Fitting a minibinder to a Streptomyces anti-sigma factor antagonist

The binder covers a helical surface of its target, an anti-sigma factor antagonist from Streptomyces. Leucines, alanines, a valine, a glycine and a tryptophan make much of this surface nonpolar, and beside them lie polar side chains, including a glutamate and two arginines. The binder has 87 residues and meets the target with its first, fourth and fifth helices.

Target sequence: MSTQAHRLTITELSGCEQSAVLRVSGELDHTVEQLFLSALGASVAAGHRHLVLDVTALAFCDSRGLNCLLAIRWLLDRRDGKLILAGVGRRLAELLAQTGSTELLPARGTVAQALTELPAEHRPDWPPTRHGTGPQGTRAPVGES

Starting binder sequence: MSLEEILEYIVEIVANDDPETGEKIAKYLKENDFDSLKEELEEYKEYAKANLYAALAIALYNHDYLKSEKDKEKLEKIIDILEEVLQ

Computed backbone of the complex, before any changes:
């Protein structure tokens, strides 16, 4: 078993009834599409209609990963919620611009800034409490051959 | 994505979690048996809501990229079923 089988980790950093802050770490490509979509689907199933994605540690995202982000954006939009990215790096920003997706996936420099886009009553605590929220991540199924 | 590719993706999301349910859903989608599809998805959602939201996300995103009105109408029925099951 290769340690590289864990390409993507998704960790809830904070949450409240209507919203969650999820950290997306690693690489988002076709090998982890279902993992990503199901993890965010689980957050929606828990009642969150707004998601802030901390992508500071997202080292790679290609066009298939972008499609996953757009799919979640449309899901949340259908439920009158928002998807906001925080900490978008240069390469992801270039991908958004090249595909015409910048306005569909609003981005802010920090999670705190992204949370200001939500009504105050829908904002989870930020920063989170300092214990009990370590990064466990969603199990990455890719590379389990 | 073509409609066929969208439907295969939706089936795969379910089948990787529950192969038997995935096979039934694939059959009902191919046969346009939307009543059986809805019944199967209602049973499935009791333990796998996350995957049904993932399927709904894929369907919603790809809808406007379909070129055939017939394909759009079929996908809209599937979206309606997913939303009804998930409400």

Every structure and every shift in binding described here is computed, and none has been checked by measurement. Each candidate is made from the template, meaning the best design so far, and is compared with it. Target residues are marked as such, and all others belong to the binder.

Problem. Asn16, which hydrogen-bonds from helix 1 to target Gln34, changes to Ser. Ser68, a loop residue with no lasting target contact, changes to Asn. Is predicted binding tighter, looser or the same?

Solution. Tighter, and this candidate becomes the template. Ser16 only grazes target Gln34 and Asn68 stays off the interface, so the contacts do not explain the gain or show which substitution supplies it.

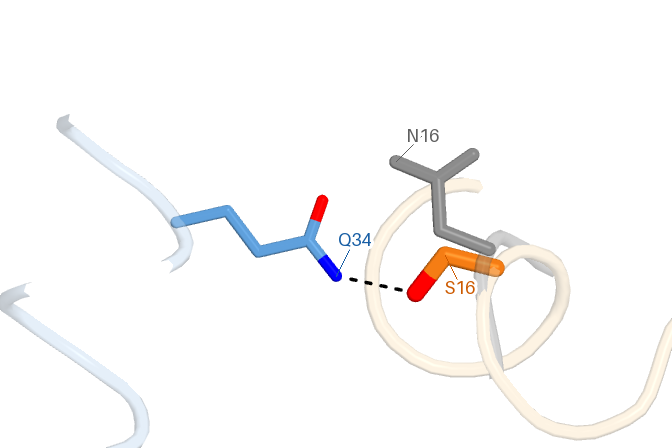
Asn16 to Ser beside target Gln34, with the old side chain in gray, the new one in orange and the target in blue. Only one of the repeated predictions is pictured each time, with dashes for its possible hydrogen bonds; only those that persist from model to model count as bonds in the text.

Problem. A candidate carries Tyr61 to Ile and Glu83 to Trp. Tyr61, on helix 4, hydrogen-bonds to target Asn67 and lies against target Leu70, Ala71 and Trp74. Glu83, on helix 5, forms a salt bridge with target Arg78. Is the candidate predicted to be at least as good as the template?

Solution. No, it falls far short, with no reliable binding arrangement. Losing an aromatic contact and a charge pair together may be the cause, though their shares cannot be separated.

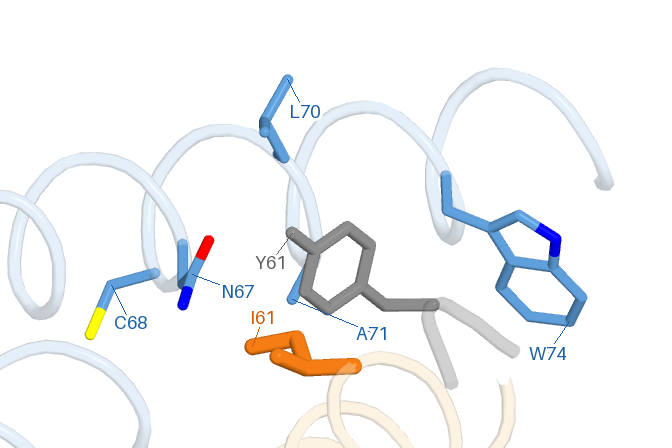
Tyr61 to Ile near target Asn67, Leu70, Ala71 and Trp74.

Problem. Tyr9, on helix 1, hydrogen-bonds to target Glu33 and touches target Leu37. Ala50, on helix 4, rests on target Ala42. Should Tyr9 to His with Ala50 to Thr be considered a downgrade?

Solution. Yes, a large predicted downgrade. His9 hardly reaches target Glu33, Thr50 meets target Gly41 and Ala42, and Tyr53 stops packing against target Arg79. The shorter histidine may weaken one contact while the branched threonine disturbs a close fit.

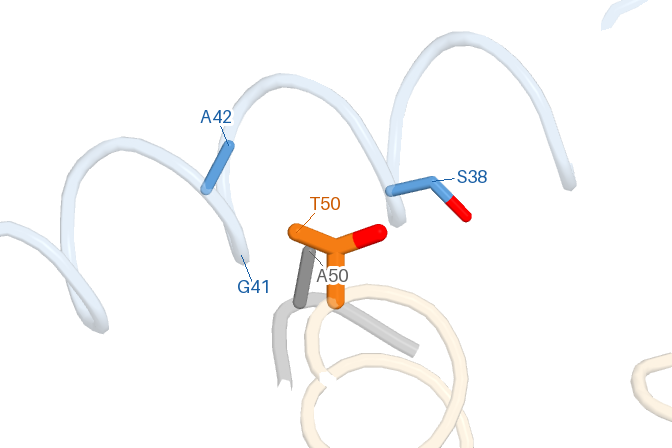
Ala50 to Thr near target Ser38, Gly41 and Ala42.

Problem. Lys49, on helix 4, leans against target Ala45. Is Lys49 to Val a gain or a loss for binding?

Solution. Seemingly a heavy loss, as the prediction no longer places the binder with confidence. Lysine's long hydrocarbon stem may reach a surface that valine cannot, and valine is also less suited to a helix.

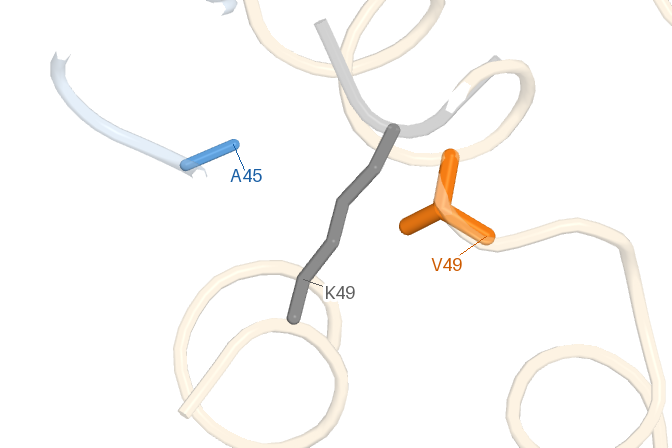
Lys49 to Val beside target Ala45.

Problem. A candidate combines Tyr9 to Phe, Ala50 to Glu, Tyr61 to Arg and Glu83 to Lys. The old residues' target partners include Glu33, Ala42, Asn67 and Arg78, respectively. Where does it land relative to the template?

Solution. Far below it in the prediction, with no dependable complex. Phe9 lacks the hydroxyl that bonds to target Glu33, and Lys83 would bring a positive charge toward target Arg78, but any of the four could contribute.

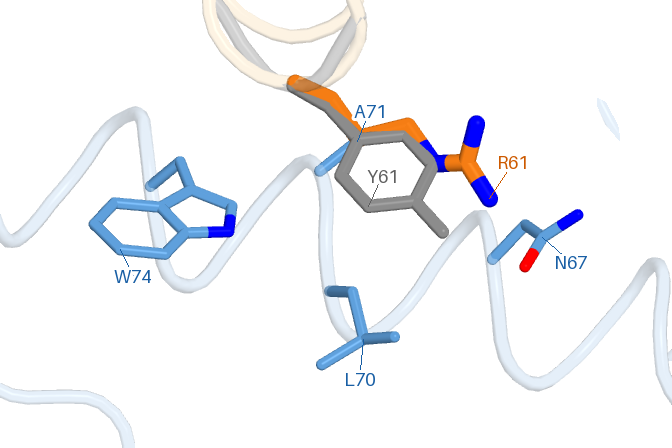
Tyr61 to Arg, overlaid on the template's pose, with target Asn67, Leu70, Ala71 and Trp74.

Problem. Ile13 on helix 1 touches target Gln34, Ala50 and Ala54 on helix 4 touch target Ala42 and Leu37 respectively, and Ile79 on helix 5 grazes target Arg78. Do Ile13 to Ala, Ala50 to Ile, Ala54 to Leu and Ile79 to Gln bring about stronger binding?

Solution. No, predicted binding weakens greatly, and the binder's placement becomes uncertain. Enlarging two alanines that face the target plausibly holds helix 4 away from it, although neither substitution is isolated here.

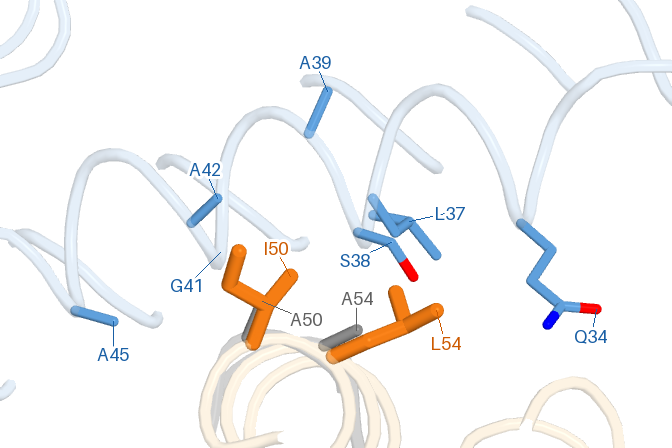
Ala50 to Ile and Ala54 to Leu, overlaid on the template's pose, with target Leu37, Ser38, Gly41 and Ala42.

Problem. Take Tyr9 to Lys, Ala50 to Gly, Tyr61 to Glu and Glu83 to Arg, replacing residues that contact target Glu33, Ala42, Asn67 and Arg78, respectively. What is the computed verdict: tighter, looser or the same?

Solution. Much looser, and no convincing complex emerges. Glycine may destabilize helix 4, Glu61 would put a charge by a largely nonpolar patch, and Arg83 may repel target Arg78.

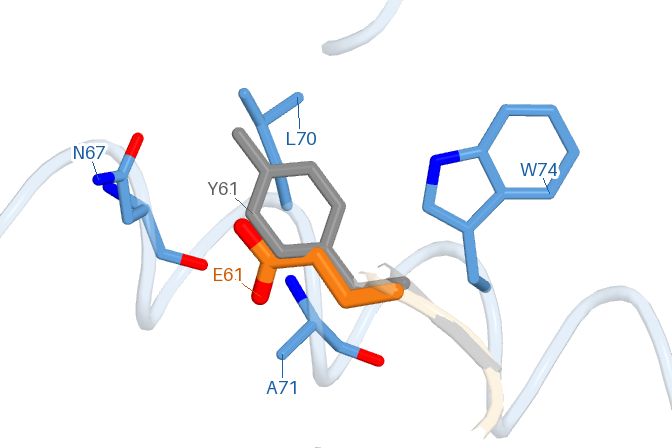
Tyr61 to Glu, overlaid on the template's pose, with target Asn67, Leu70, Ala71 and Trp74.

Problem. Asn51, on helix 4, hydrogen-bonds to target Ser38. We need a binder at least as good as the template. Does Asn51 to Glu clear that bar?

Solution. Yes, it is predicted to surpass the template and takes its place. Glu51 rests against target Ser38 without the hydrogen bond, and Tyr9 loses its contact with target Leu37. These contacts do not account for the gain, which may reflect glutamate's greater preference for helices.

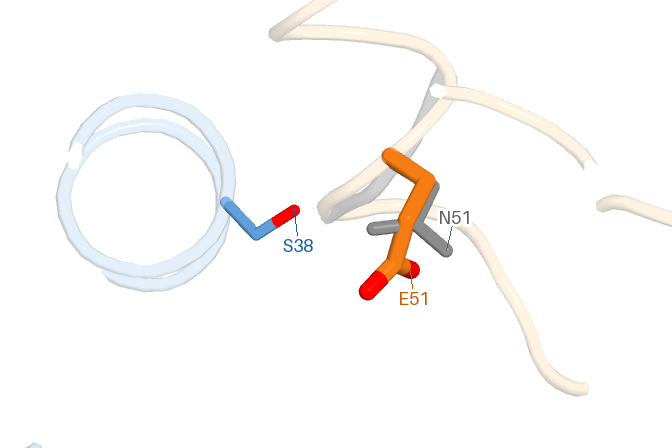
Asn51 to Glu beside target Ser38.

Problem. The substitutions are Ser16 to Gly, Lys49 to Tyr, Ala57 to Ser and Ile79 to Val. Ser16 grazes target Gln34 and Ile79 grazes target Arg78. Lys49 touches target Ala45, and Ala57, on helix 4, nestles against target Ala71 and Leu75. Is this candidate a downgrade?

Solution. Yes, a severe one by prediction. The new residues keep the same partners, but Ala50 leaves target Gly41, Glu51 leaves target Ser38, and Tyr53 loses its hydrogen bond to target Arg79. Helix 4 may have shifted, with the serine hydroxyl in a nonpolar spot being one possible cause.

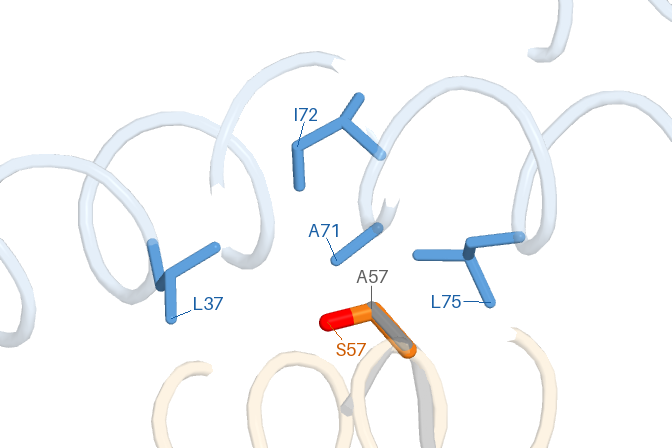
Ala57 to Ser near target Leu37, Ala71, Ile72 and Leu75.

Problem. Glu12, on helix 1, hydrogen-bonds to target Gln34, Glu51 touches target Ser38, Ala57 touches target Ala71 and Leu75, and Glu83 pairs with target Arg78. Are Glu12 to Gln, Glu51 to Thr, Ala57 to Met and Glu83 to Ala together a gain or a loss?

Solution. Seemingly a large loss, with no trustworthy modelled complex. Methionine may overfill the space at position 57, and Ala83 cannot form a salt bridge, but no single cause is established.

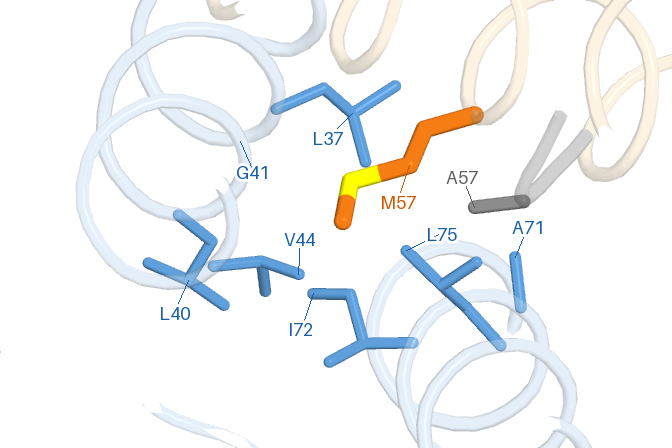
Ala57 to Met near target Leu37, Ala71, Ile72 and Leu75.

Problem. Tyr53, on helix 4, spreads across target Gly41, Val44, Ala45 and Leu75 and hydrogen-bonds to target Arg79. Glu51 touches target Ser38. Where does Tyr53 to Glu with Glu51 to Asn land relative to the template?

Solution. Below it, as computed. Asn51 regains its hydrogen bond to target Ser38, and Glu53 forms a salt bridge with target Arg79 but gives up target Leu75. The lost ring may matter, yet undoing the earlier favorable substitution at position 51 could also explain the decline.

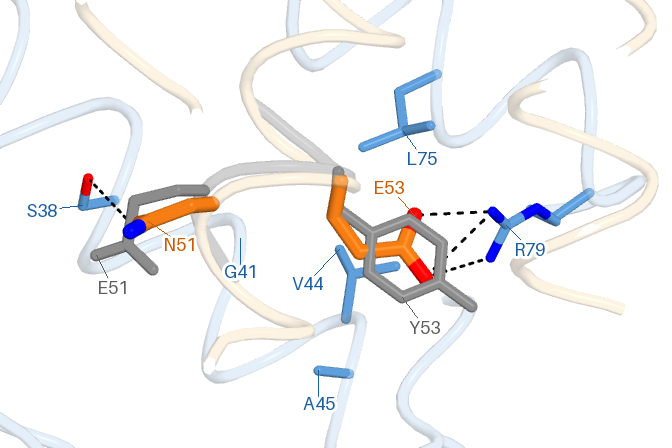
Tyr53 to Glu and Glu51 to Asn near target Ser38, Val44, Leu75 and Arg79.

Problem. Ile79 makes only glancing contact with target Arg78. Does Ile79 to Asp bring about stronger binding than the template's?

Solution. No, modelled binding weakens. Asp79 forms no salt bridge with target Arg78, and although Glu83 now packs against that arginine, Lys49 and Glu51 lose their contacts with target Ala45 and Ser38. Aspartate may unsettle the binder's own helix or its internal packing.

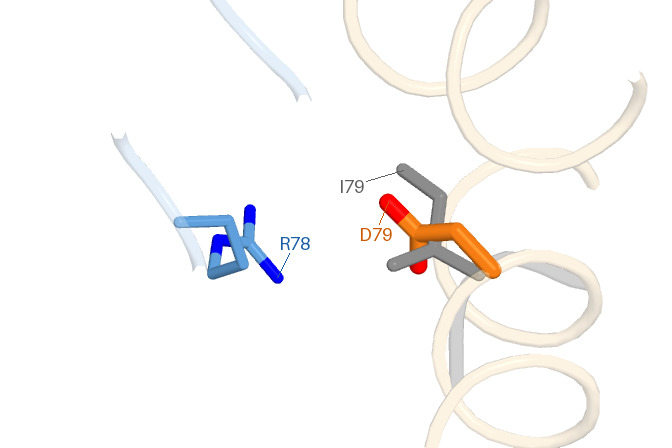
Ile79 to Asp beside target Arg78.

Problem. In this template Ala50 sits against target Gly41 and Ala42. Give a verdict on Ala50 to Met: tighter, looser or the same predicted binding?

Solution. Much looser. Met50 touches the same two residues, while Glu51 loses contact with target Ser38. Glycine and alanine let helices approach closely, so a long side chain here probably spoils the fit.

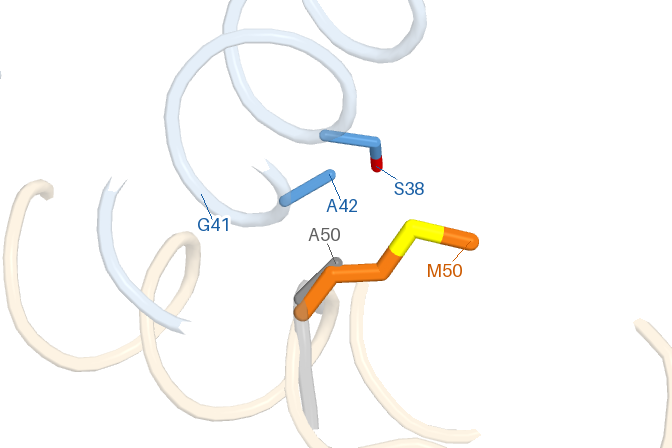
Ala50 to Met near target Ser38, Gly41 and Ala42.

Problem. Along helix 4, Leu56 touches target Leu75, Ala57 touches target Ala71 and Leu75, and Ile58 touches target Leu37. Ile79 skims target Arg78. Does a candidate with Leu56 to Arg, Ala57 to Ser, Ile58 to Thr and Ile79 to Met at least match the template?

Solution. No, it is expected to fall far short, and it finds no settled position on the target. Making three neighboring residues polar likely removes much of the hydrophobic contact with the target's leucines.

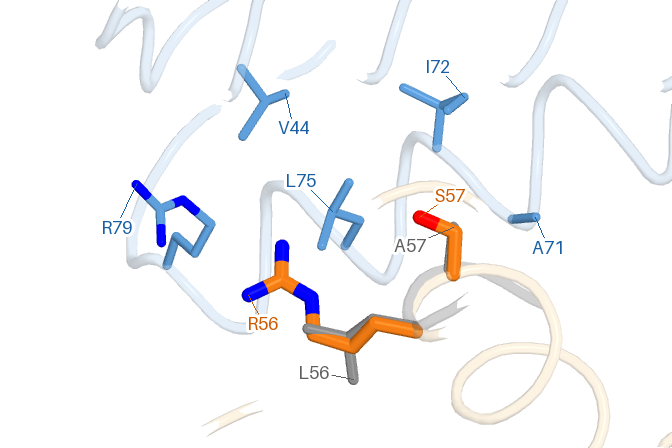
Ala57 to Ser and Leu56 to Arg, overlaid on the template's pose, with target Ala71, Leu75 and Arg79.

Problem. A candidate has Tyr9 to Arg, Ser16 to Asn, Ala55 to Val and Asp64 to Ile. Tyr9 hydrogen-bonds to target Glu33 and Ser16 grazes target Gln34, while Ala55 and Asp64, on helix 4, make no consistent target contact. Should it count as a downgrade?

Solution. No, it is a predicted upgrade and becomes the template. Arg9 forms a salt bridge with target Glu33, Asn16 hydrogen-bonds to target Gln34, and Ile64 lies against target Trp74. Val55 stays off the interface. Ile13 also gains a backbone hydrogen bond with target Gln34, though Ala50 leaves target Gly41 and Glu51 leaves target Ser38. The charge pair and added nonpolar contact are plausible contributors, but the credit belongs to the set.

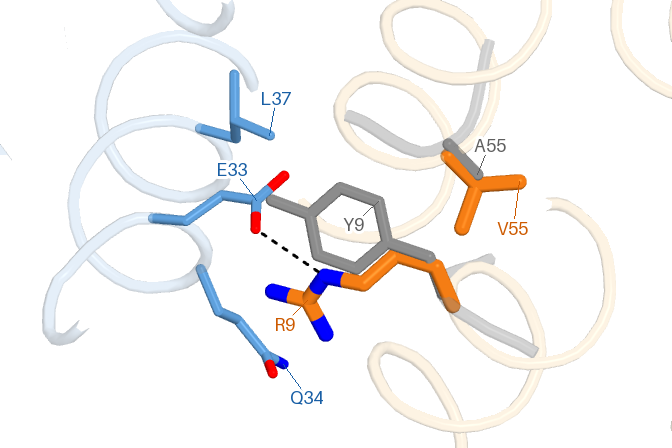
Tyr9 to Arg and Ala55 to Val, shown with target Glu33, Gln34 and Leu37.

Problem. Ile13 contacts target Gln34, and Tyr61 hydrogen-bonds to target Asn67 while touching target Leu70 and Ala71. Where does Ile13 to Met with Tyr61 to Gly land relative to the template?

Solution. About on par in the prediction, so the template stays. Gly61 scarcely meets the target, Asn16 loses its hydrogen bond, and Ile64 leaves target Trp74. However, Met13 extends to target Ser38, Glu51 hydrogen-bonds to that serine, and Arg9 and Asn62 both hydrogen-bond to target Asn67. These new contacts may compensate for the missing ring.

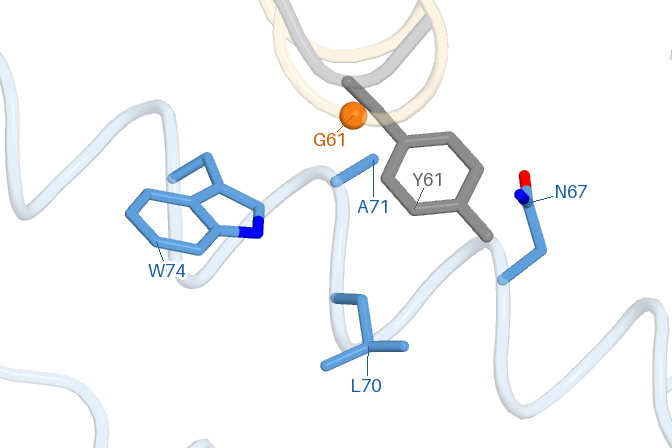
Tyr61 to Gly near target Asn67, Leu70, Ala71 and Trp74.

Problem. Leu60, on helix 4, fits among target Trp74, Leu75 and Arg78. Does Leu60 to Phe bring about stronger binding?

Solution. No, computed binding weakens. Of those three partners, Phe60 keeps only target Arg78. The flat, rigid ring apparently fits this recess less well than leucine's branched tip.

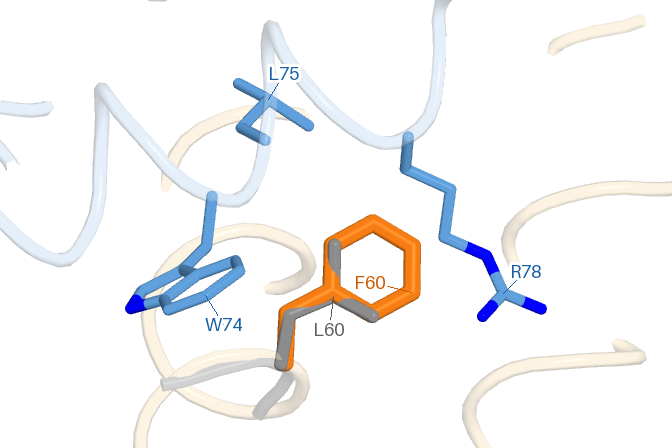
Leu60 to Phe near target Trp74, Leu75 and Arg78.

Problem. Arg9 pairs with target Glu33, Glu12 grazes target Gln34, and Ala50 and Ala54 rest on target Ala42 and Leu37, respectively. With Arg9 to Lys, Glu12 to Arg, Ala50 to Phe and Ala54 to Leu, is predicted binding tighter, looser or the same?

Solution. Much looser, with no reliable placement of the binder. Crowding at positions 50 and 54 is a likely reason, in keeping with Ala50 to Met, though the helix 1 substitutions may contribute.

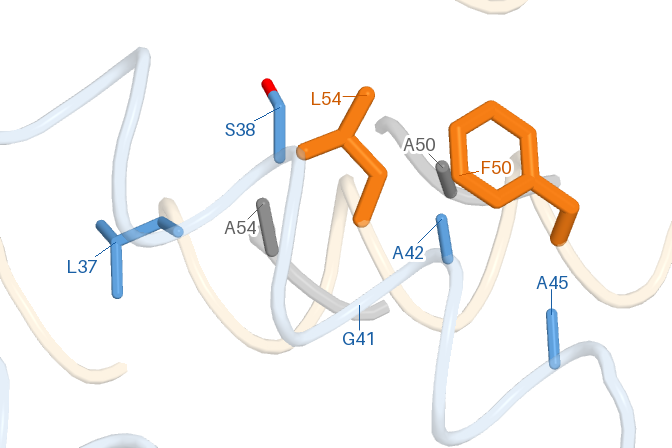
Ala50 to Phe and Ala54 to Leu near target Leu37, Ser38, Gly41 and Ala42.

The best design overall is the template that introduces Arg9, and it is predicted to bind far better than the start. It carries Tyr9 to Arg, Asn51 to Glu, Ala55 to Val, Asp64 to Ile and Ser68 to Asn, with position 16 back at its original Asn.

Final binder sequence: MSLEEILERIVEIVANDDPETGEKIAKYLKENDFDSLKEELEEYKEYAKAELYAVLAIALYNHIYLKNEKDKEKLEKIIDILEEVLQ

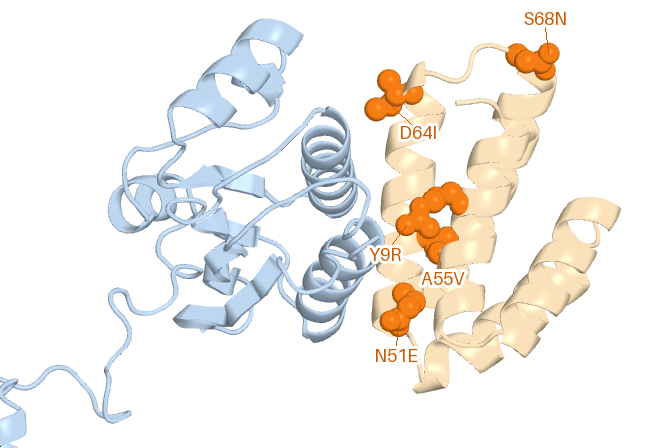
The final complex, with the target in pale blue, the binder in pale orange and side chains that differ from the start as orange spheres.

Against this target, the predictions favor a closely fitting, mostly nonpolar face on helix 4. Small residues suit positions 50, 54 and 57, which face target Ala42, Leu37 and Ala71, with the clearest evidence at Ala50. Around them, Tyr53, Leu56 and Leu60 cover target Leu75, Ile58 meets target Leu37, and Lys49 reaches target Ala45. Single substitutions favor Lys over Val at 49, Glu over Asn at 51, Leu over Phe at 60 and Ile over Asp at 79.

Beyond this core, the favored design complements the target's charges, with Arg9 at target Glu33 and Glu83 at target Arg78. It also sets Ile13 and Asn16 against target Gln34 and a nonpolar Ile64 against target Trp74, though none of these is tested alone. Tyr61 appears dispensable when other contacts compensate. The predictions argue against added bulk at position 50 and, less certainly because the substitutions come in groups, against bulk at 54 or 57, polar residues at 56 through 58, and loss of the negative charge at 83.